# Design review: a nanobody against a polyhydroxyalkanoic acid system protein

Target, the polyhydroxyalkanoic acid system protein (PHA_gran_rgn) from Planctomycetota: MPKFNVTVPHTLSKEEALERLKRFSDLIGNRYAGQVKDISQSWDGDKLNFGFTTFGFKIGGVVESTDSGVSVAGDLPMMAAPFKGKVESSIQEELAKLLRA

Starting nanobody (VHH): QVQLVESGGGMVQPGGSLRLSCAASGFTLGDYSMAWVRRAPGKGPEWVSTISDTGNEKYYADSVKGRFTISRDNAKNTLYLQMNSLKPEDTALYYCARLVDPGLALFIDPIDYWGQGTQVTVSS

Computed backbone of the complex, before any changes:
């Protein structure tokens, strides 16, 4: 299963970045709640473990907030492999917007 | 007005071969990555294979790798699945699917259109 990994730097405090990530994850979760199966989000300090099921694939990943940036790493289903580069660019764009001072 | 019409299904003995076709209309096939997905009786959908828009990248589920070959003829607006060494567990309704880059929604569902399916039955 192909993997993706995106890191976006920021100049926010770690606490402010984490607060924005928590609000964003709630909004995204509510927005897509009816469109996928088995949505899970579990915060462990500065890490969000997320997951869902689509087309029989269980997809998971980790968002980590650090003092210098935010990282997202996870699995892509093989069905979506041709889109890996576009997925990484989309994540980078959205995180950069979220994390602007 | 997007349509995907699968054909070429049927009954075959174990070890046999079938070639599925998917005729696309209402859009240019060459602009899209495409997939085959199957649904066995009593089961949810199972991804079978994906091909990139140019045909340069092809991906297969482990259960079919080495036995199935995805291909496309963009000039004829048609997607194909060659199925060899068929087994009873390959019995399913086979769908052609158009894939789009949904940005962040890619993690949810990249399929925006499905065909009606063509039945493949491998007798035991």

The target site is largely hydrophobic. Strands supply F4, F52, T54, F57 and I59, helices add Y32, K86, V87, I91 and E94, and loops present F55 and the stretch from P77 to F83. The nanobody meets it with CDR3, CDR2 and several framework residues.

All structures and binding effects here are predicted by computation, and none has been measured. Numbering is sequential along each chain, without an antibody scheme, and substitutions are always in the binder.

## 1. L29F/S33P/T54D

L29F/S33P/T54D leaves computed binding about level, so the starting design remains the current lead. In CDR1, proline rests against target P82 and F83, which serine only grazes, but the combination gains nothing overall. Binder positions 29 and 54 make no steady target contact before or after.

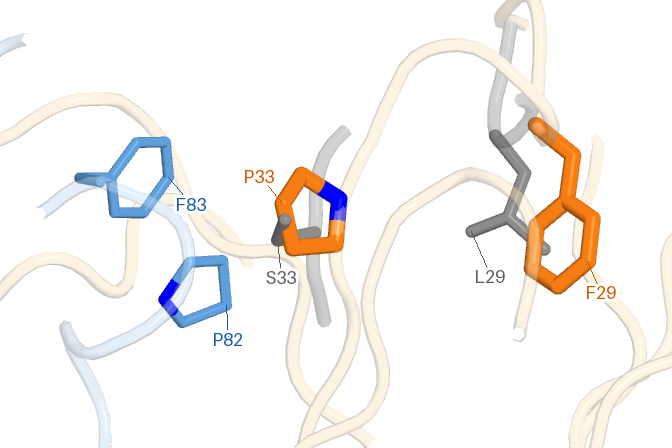
S33P and L29F with target P82 and F83, showing old side chains in gray, new ones in orange and target residues in blue. Throughout, dashed lines are the polar contacts of just the one model drawn; a bond that most other predictions lack is treated as absent in the text.

## 2. E57M/V100W/F107H

With E57M/V100W/F107H, computed binding goes down, and the variant has no reliable pose. F107 in CDR3 normally lies among target F4, F52, V87 and I91, an oily setting that probably suits polar histidine poorly. Binder E57 and V100 only brush the target, though their replacements may also contribute.

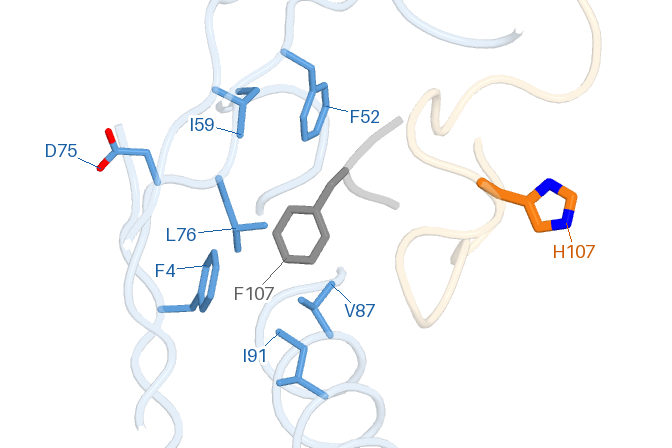
F107H laid onto the earlier design's pose, with target F4, F52, V87 and I91.

## 3. A105R/I108M/P110Y

A105R/I108M/P110Y is disfavored by the calculation. In the current lead's CDR3, A105 skims target Y32, I108 contacts target Y32, Q35 and V36, and P110 meets target M79. Added charge and bulk may not fit here, but the new contacts are too uncertain to tell.

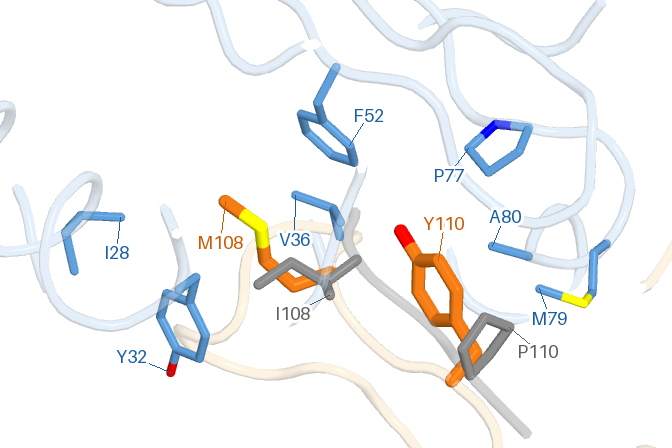
I108M and P110Y with target Y32, V36, F52 and M79.

## 4. S33P/L106Y/P110I

S33P/L106Y/P110I sends computed binding up and becomes the current lead. Isoleucine at 110 keeps proline's contact with target M79 and extends to A80 and F83. Binder P33 again meets target P82 and F83, while position 106 trades target F83 for F4 and keeps V87.

Framework V37 now touches target F55, framework W47 forms a backbone-to-backbone hydrogen bond with it, and binder P102 reaches target V87. Binder L99 loses target M79, and binder L104 loses target I91. Fuller packing against the target loop is a plausible cause of the gain, but no substitution is isolated.

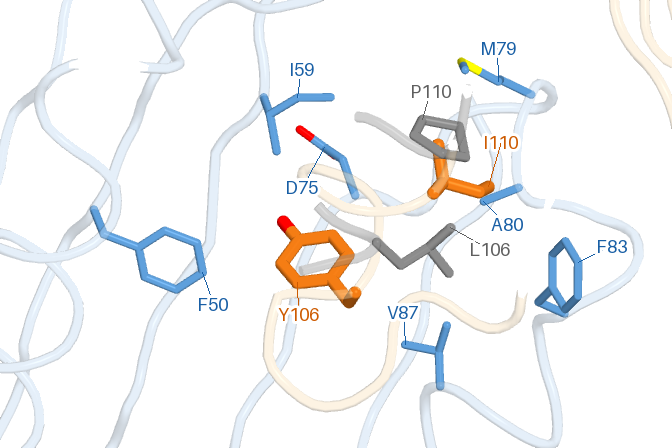
L106Y and P110I with target M79, A80, F83 and V87.

## 5. L99F/D101Q/F107L

Computed binding goes down sharply with L99F/D101Q/F107L, and no dependable pose emerges. In the current lead, L99 and D101 contact target F83, with D101 also beside target K86, while binder F107 now sits against target F52, T54, I59 and P77. Crowding at 99, a lost charge attraction at 101 or altered packing at 107 could each matter.

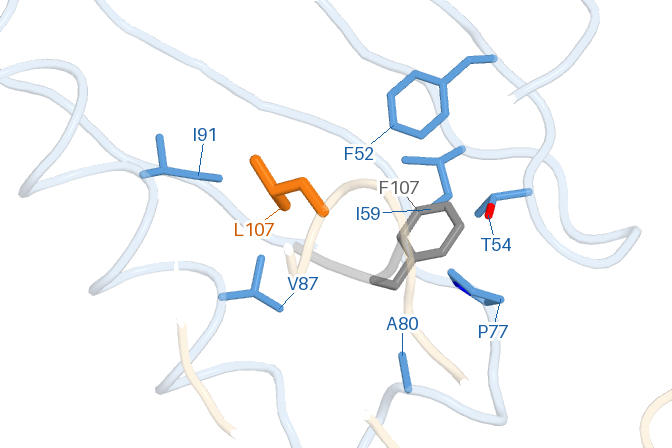
F107L with target F52, T54, I59 and P77.

## 6. K58T/Y106L/F107I

The calculation favors K58T/Y106L/F107I, which is carried forward. Isoleucine at 107 keeps target T54, I59 and P77, gives up F52 and adds F55 and F57. The restored leucine at 106 takes over target F52 alongside F4, suggesting that these aliphatic neighbors share the strand surface well. Binder Y59 and L104 regain target M78 and I91, respectively. Position 58 has no steady contact, and the individual contributions cannot be separated.

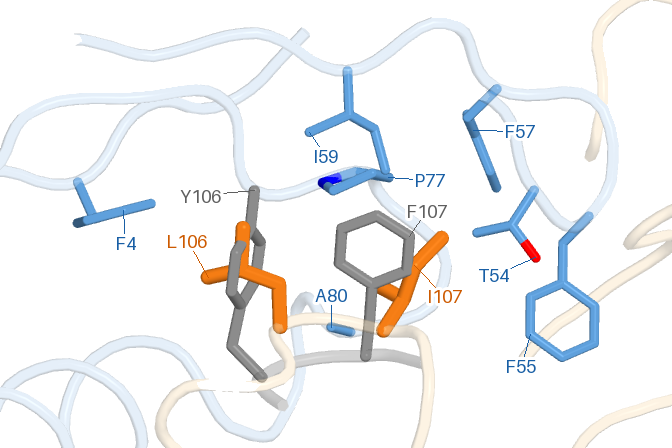
F107I and Y106L with target F4, T54, F55, F57, I59 and P77.

## 7. P33Q/D101N/L104V

P33Q/D101N/L104V is strongly disfavored by the calculation and cannot be placed with confidence. It removes the proline ring from target P82 and F83, neutralizes the acid near target K86, and shortens the leucine that reaches target F24, I91 and E94. Any of these could explain the drop.

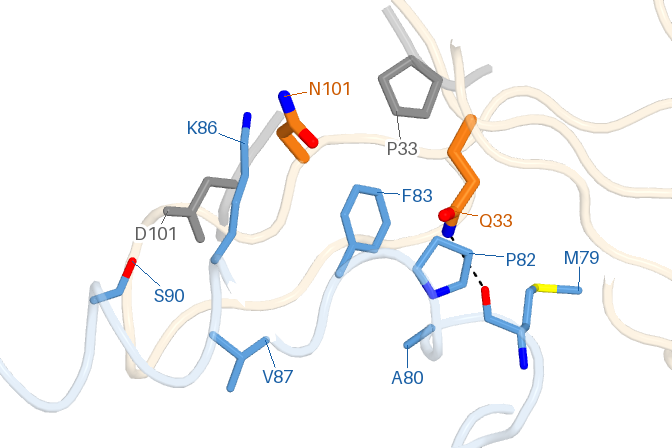
D101N and P33Q with target P82, F83 and K86.

## 8. P33L/G103E/I107V

For P33L/G103E/I107V, computed binding goes far down, with the pose unresolved. Valine may underfill the space that I107 occupies by target F57, I59 and P77. Glutamate adds bulk and charge where G103 passes target V87 and S90, and leucine may fit target P82 and F83 less neatly than proline.

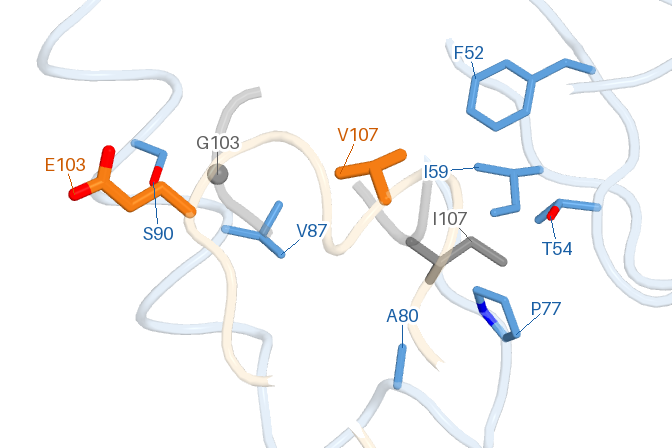
I107V and G103E with target I59, P77, V87 and S90.

## 9. L99Y/I108V/I110Y

The calculation heavily disfavors L99Y/I108V/I110Y and finds no convincing pose. Binder L99 and I110 both lean on target F83, so tyrosines at both positions could crowd that loop. Valine also shortens the side chain that spans target Y32, Q35, V36 and F52.

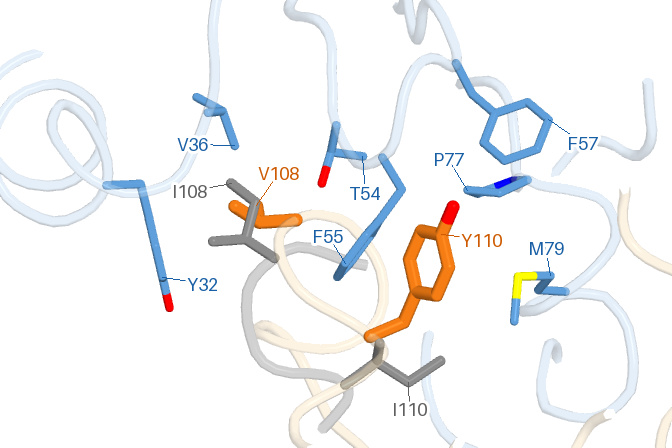
I108V and I110Y with target Y32, V36, F55 and M79.

## 10. L104N

L104N alone takes computed binding steeply down and leaves no reliable pose. The leucine lies against target F24, I91 and E94, on the helical side of the site. Asparagine is similar in size but polar, which points to hydrophobic packing as the need at this CDR3 position.

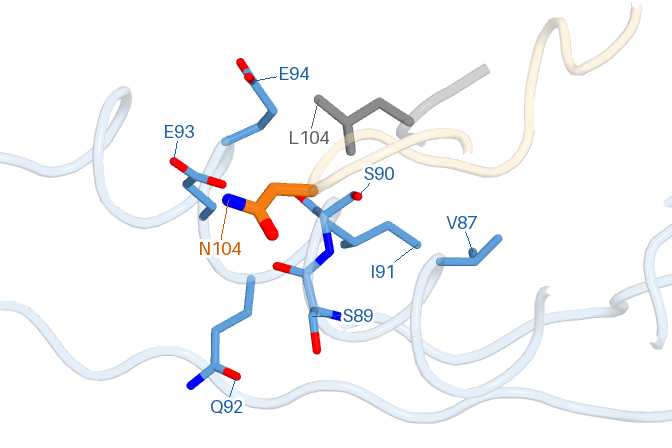
L104N laid onto the earlier design's pose, with target S90, I91 and E94.

## 11. L99F/D101L/I111Y

L99F/D101L/I111Y is disfavored by a wide margin in the calculation. Its contacts are uncertain, but it enlarges L99 beside target F83 and I111 beside target F55 and M79. It also removes the negative charge near target K86. Crowding, lost attraction or both may be responsible.

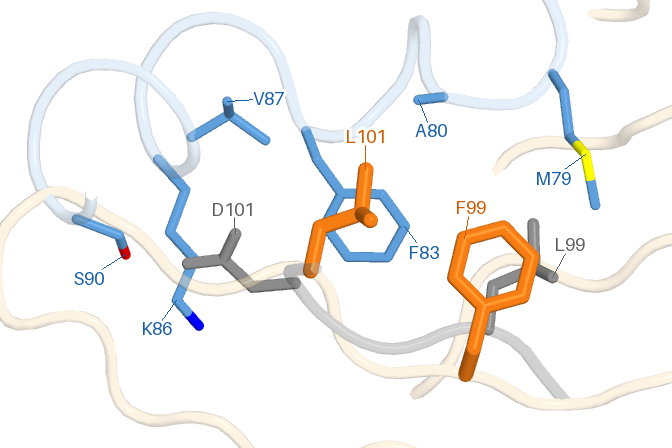
D101L and L99F laid onto the earlier design's pose, with target M79, F83 and K86.

## 12. Y59I/V100W/I111V

With Y59I/V100W/I111V, computed binding goes down markedly, and no clear pose remains. Y59 in CDR2 covers target M78, A81 and P82 with a broad ring that isoleucine probably cannot replace. The variant also trims I111 against target F55 and M79 and introduces a bulky tryptophan near target F83.

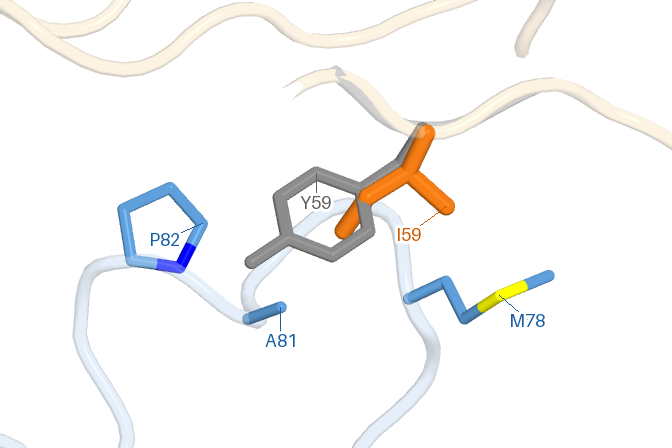
Y59I laid onto the earlier design's pose, with target M78, A81 and P82.

## 13. D101S/G103D/I108W

D101S/G103D/I108W is strongly disfavored by the calculation, and the pose shifts. Tryptophan leaves isoleucine's partners, target Y32, Q35 and V36, to lie against target F52, I59 and L76, with a backbone hydrogen bond to target T54. Binder S101 keeps target F83 and K86, while binder D103 only grazes target Y32.

The backbone of binder residues 104 to 106 gains hydrogen bonds to target Y32, but binder W47 loses its bond to target F55, and binder L106 leaves target F4. The new bonds apparently do not repay the rearrangement.

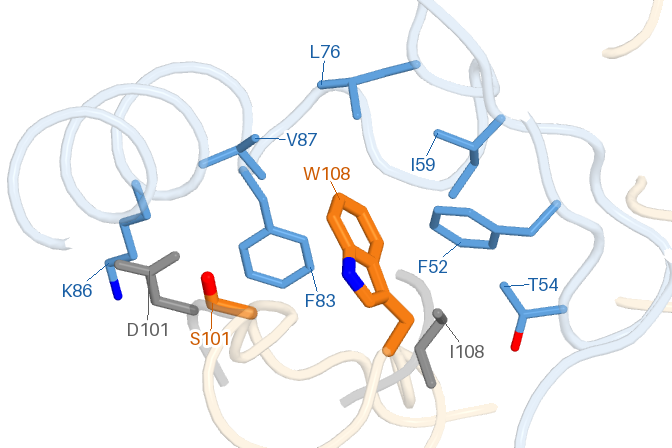
I108W and D101S with target F52, I59, L76, F83 and K86.

## 14. Y59W/V100I/I108Y

Computed binding goes far down for Y59W/V100I/I108Y. Positions 59 and 100 keep their partners, but tyrosine at 108 merely brushes target Y32, giving up isoleucine's packing there and on target Q35, V36 and F52. Despite some new contacts elsewhere, the hydrogen bond from binder W47 to target F55 again disappears. Position 108 is the likeliest cause, though it is not tested alone.

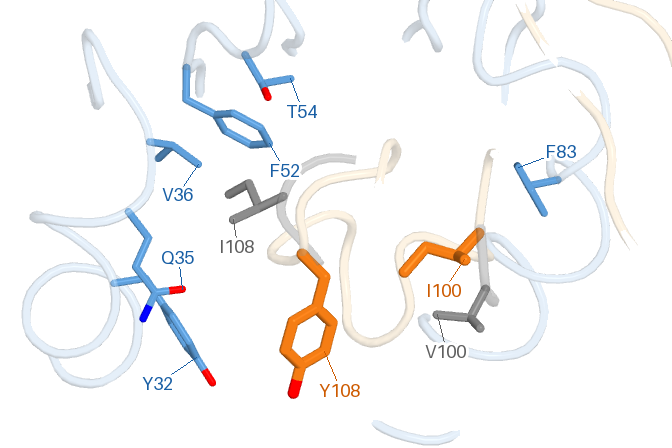
I108Y and V100I with target Y32, Q35, V36, F52 and F83.

## 15. Y59M/L99V/L106P

Y59M/L99V/L106P drives computed binding sharply down, leaving the pose in doubt. Proline may distort CDR3 where leucine meets target F4 and F52. The other substitutions remove the ring over target M78, A81 and P82 and shorten the reach toward target F83.

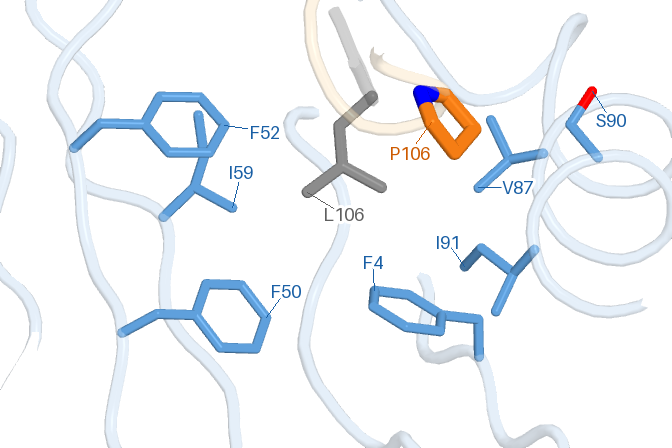
L106P with target F4, F50, F52 and V87.

## 16. L104A/I108V/I110L

The calculation disfavors L104A/I108V/I110L. Alanine at 104 keeps target I91 and E94 and adds S90, but misses F24. Valine at 108 retains target Y32 and Q35 while losing V36 and F52. Position 110 keeps its partners, and binder I107 loses target F57. Thinner hydrophobic packing from the shorter side chains is a reasonable explanation.

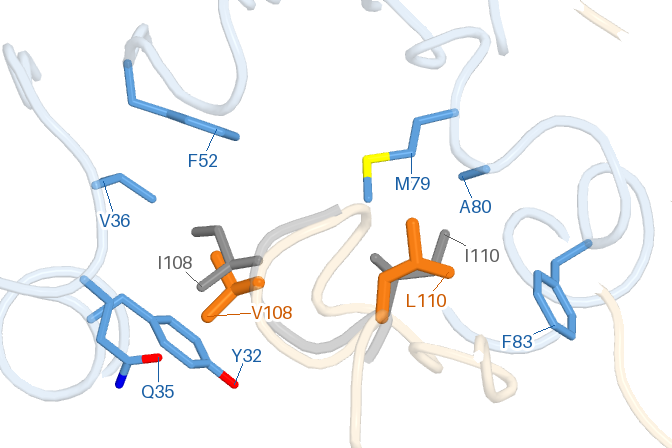
I108V and I110L with target Y32, V36, F52, M79 and F83.

## 17. Y59I/L99Y/I111V

Under Y59I/L99Y/I111V, computed binding goes down steeply, without a trustworthy pose. The replaced residues all contact the target loop from M78 to F83, so the changes may spoil the fit along it. Each substitution has appeared in another disfavored combination, but never alone.

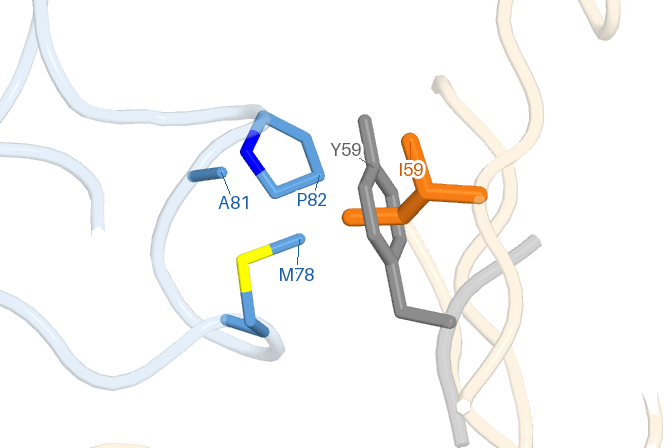
Y59I with target M78, A81 and P82.

## 18. A105G

A105G is favored by the calculation and becomes the current lead. Alanine rests on target Y32, whereas glycine hardly reaches it, and binder I108 loses target Q35. These losses do not explain the gain. Glycine's backbone freedom may let CDR3 settle with less strain.

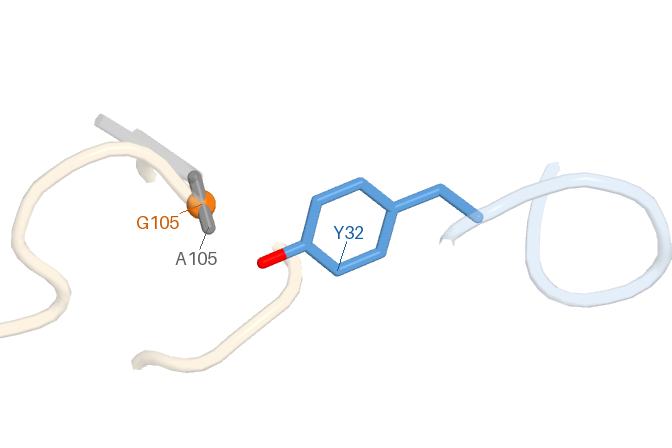
A105G with target Y32.

## The resulting design

The best design carries S33P/K58T/A105G/F107I/P110I, and its computed binding is far above that of the start.

Final sequence: QVQLVESGGGMVQPGGSLRLSCAASGFTLGDYPMAWVRRAPGKGPEWVSTISDTGNETYYADSVKGRFTISRDNAKNTLYLQMNSLKPEDTALYYCARLVDPGLGLIIDIIDYWGQGTQVTVSS

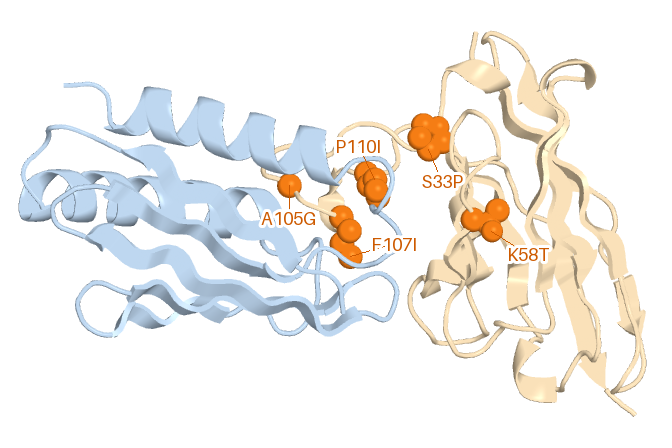
The whole final complex, with the target pale blue, the binder pale orange and side chains that differ from the start as orange spheres.

## What this target wants from a binder

The predictions favor an aliphatic CDR3 against this aromatic-rich site. Binder L104 meets target I91 and E94, L106 and I107 cover the target's strands, I108 bridges target Y32, V36 and F52, and I110 lies on target M79, A80 and F83. The clearest evidence comes from single substitutions, which favor leucine over asparagine at 104 and glycine over alanine at 105. Other preferences are inferred from combinations.

Around that core, the favored design holds the target's M78 to F83 loop with binder P33, T50, Y59, L99 and I111. It keeps acidic D101 near target K86, and binder D109 hydrogen-bonds to target Y32. Framework V37, P45, W47 and W114 surround target F55 and belong to the binding surface too.

The predictions argue against combinations that put aromatic residues at binder positions 99, 108 or 110, shorten the isoleucines at 107, 108 or 111, remove the charge at 101 or strip the ring from 59. They favor hydrophobic side chains of matching shape over added bulk.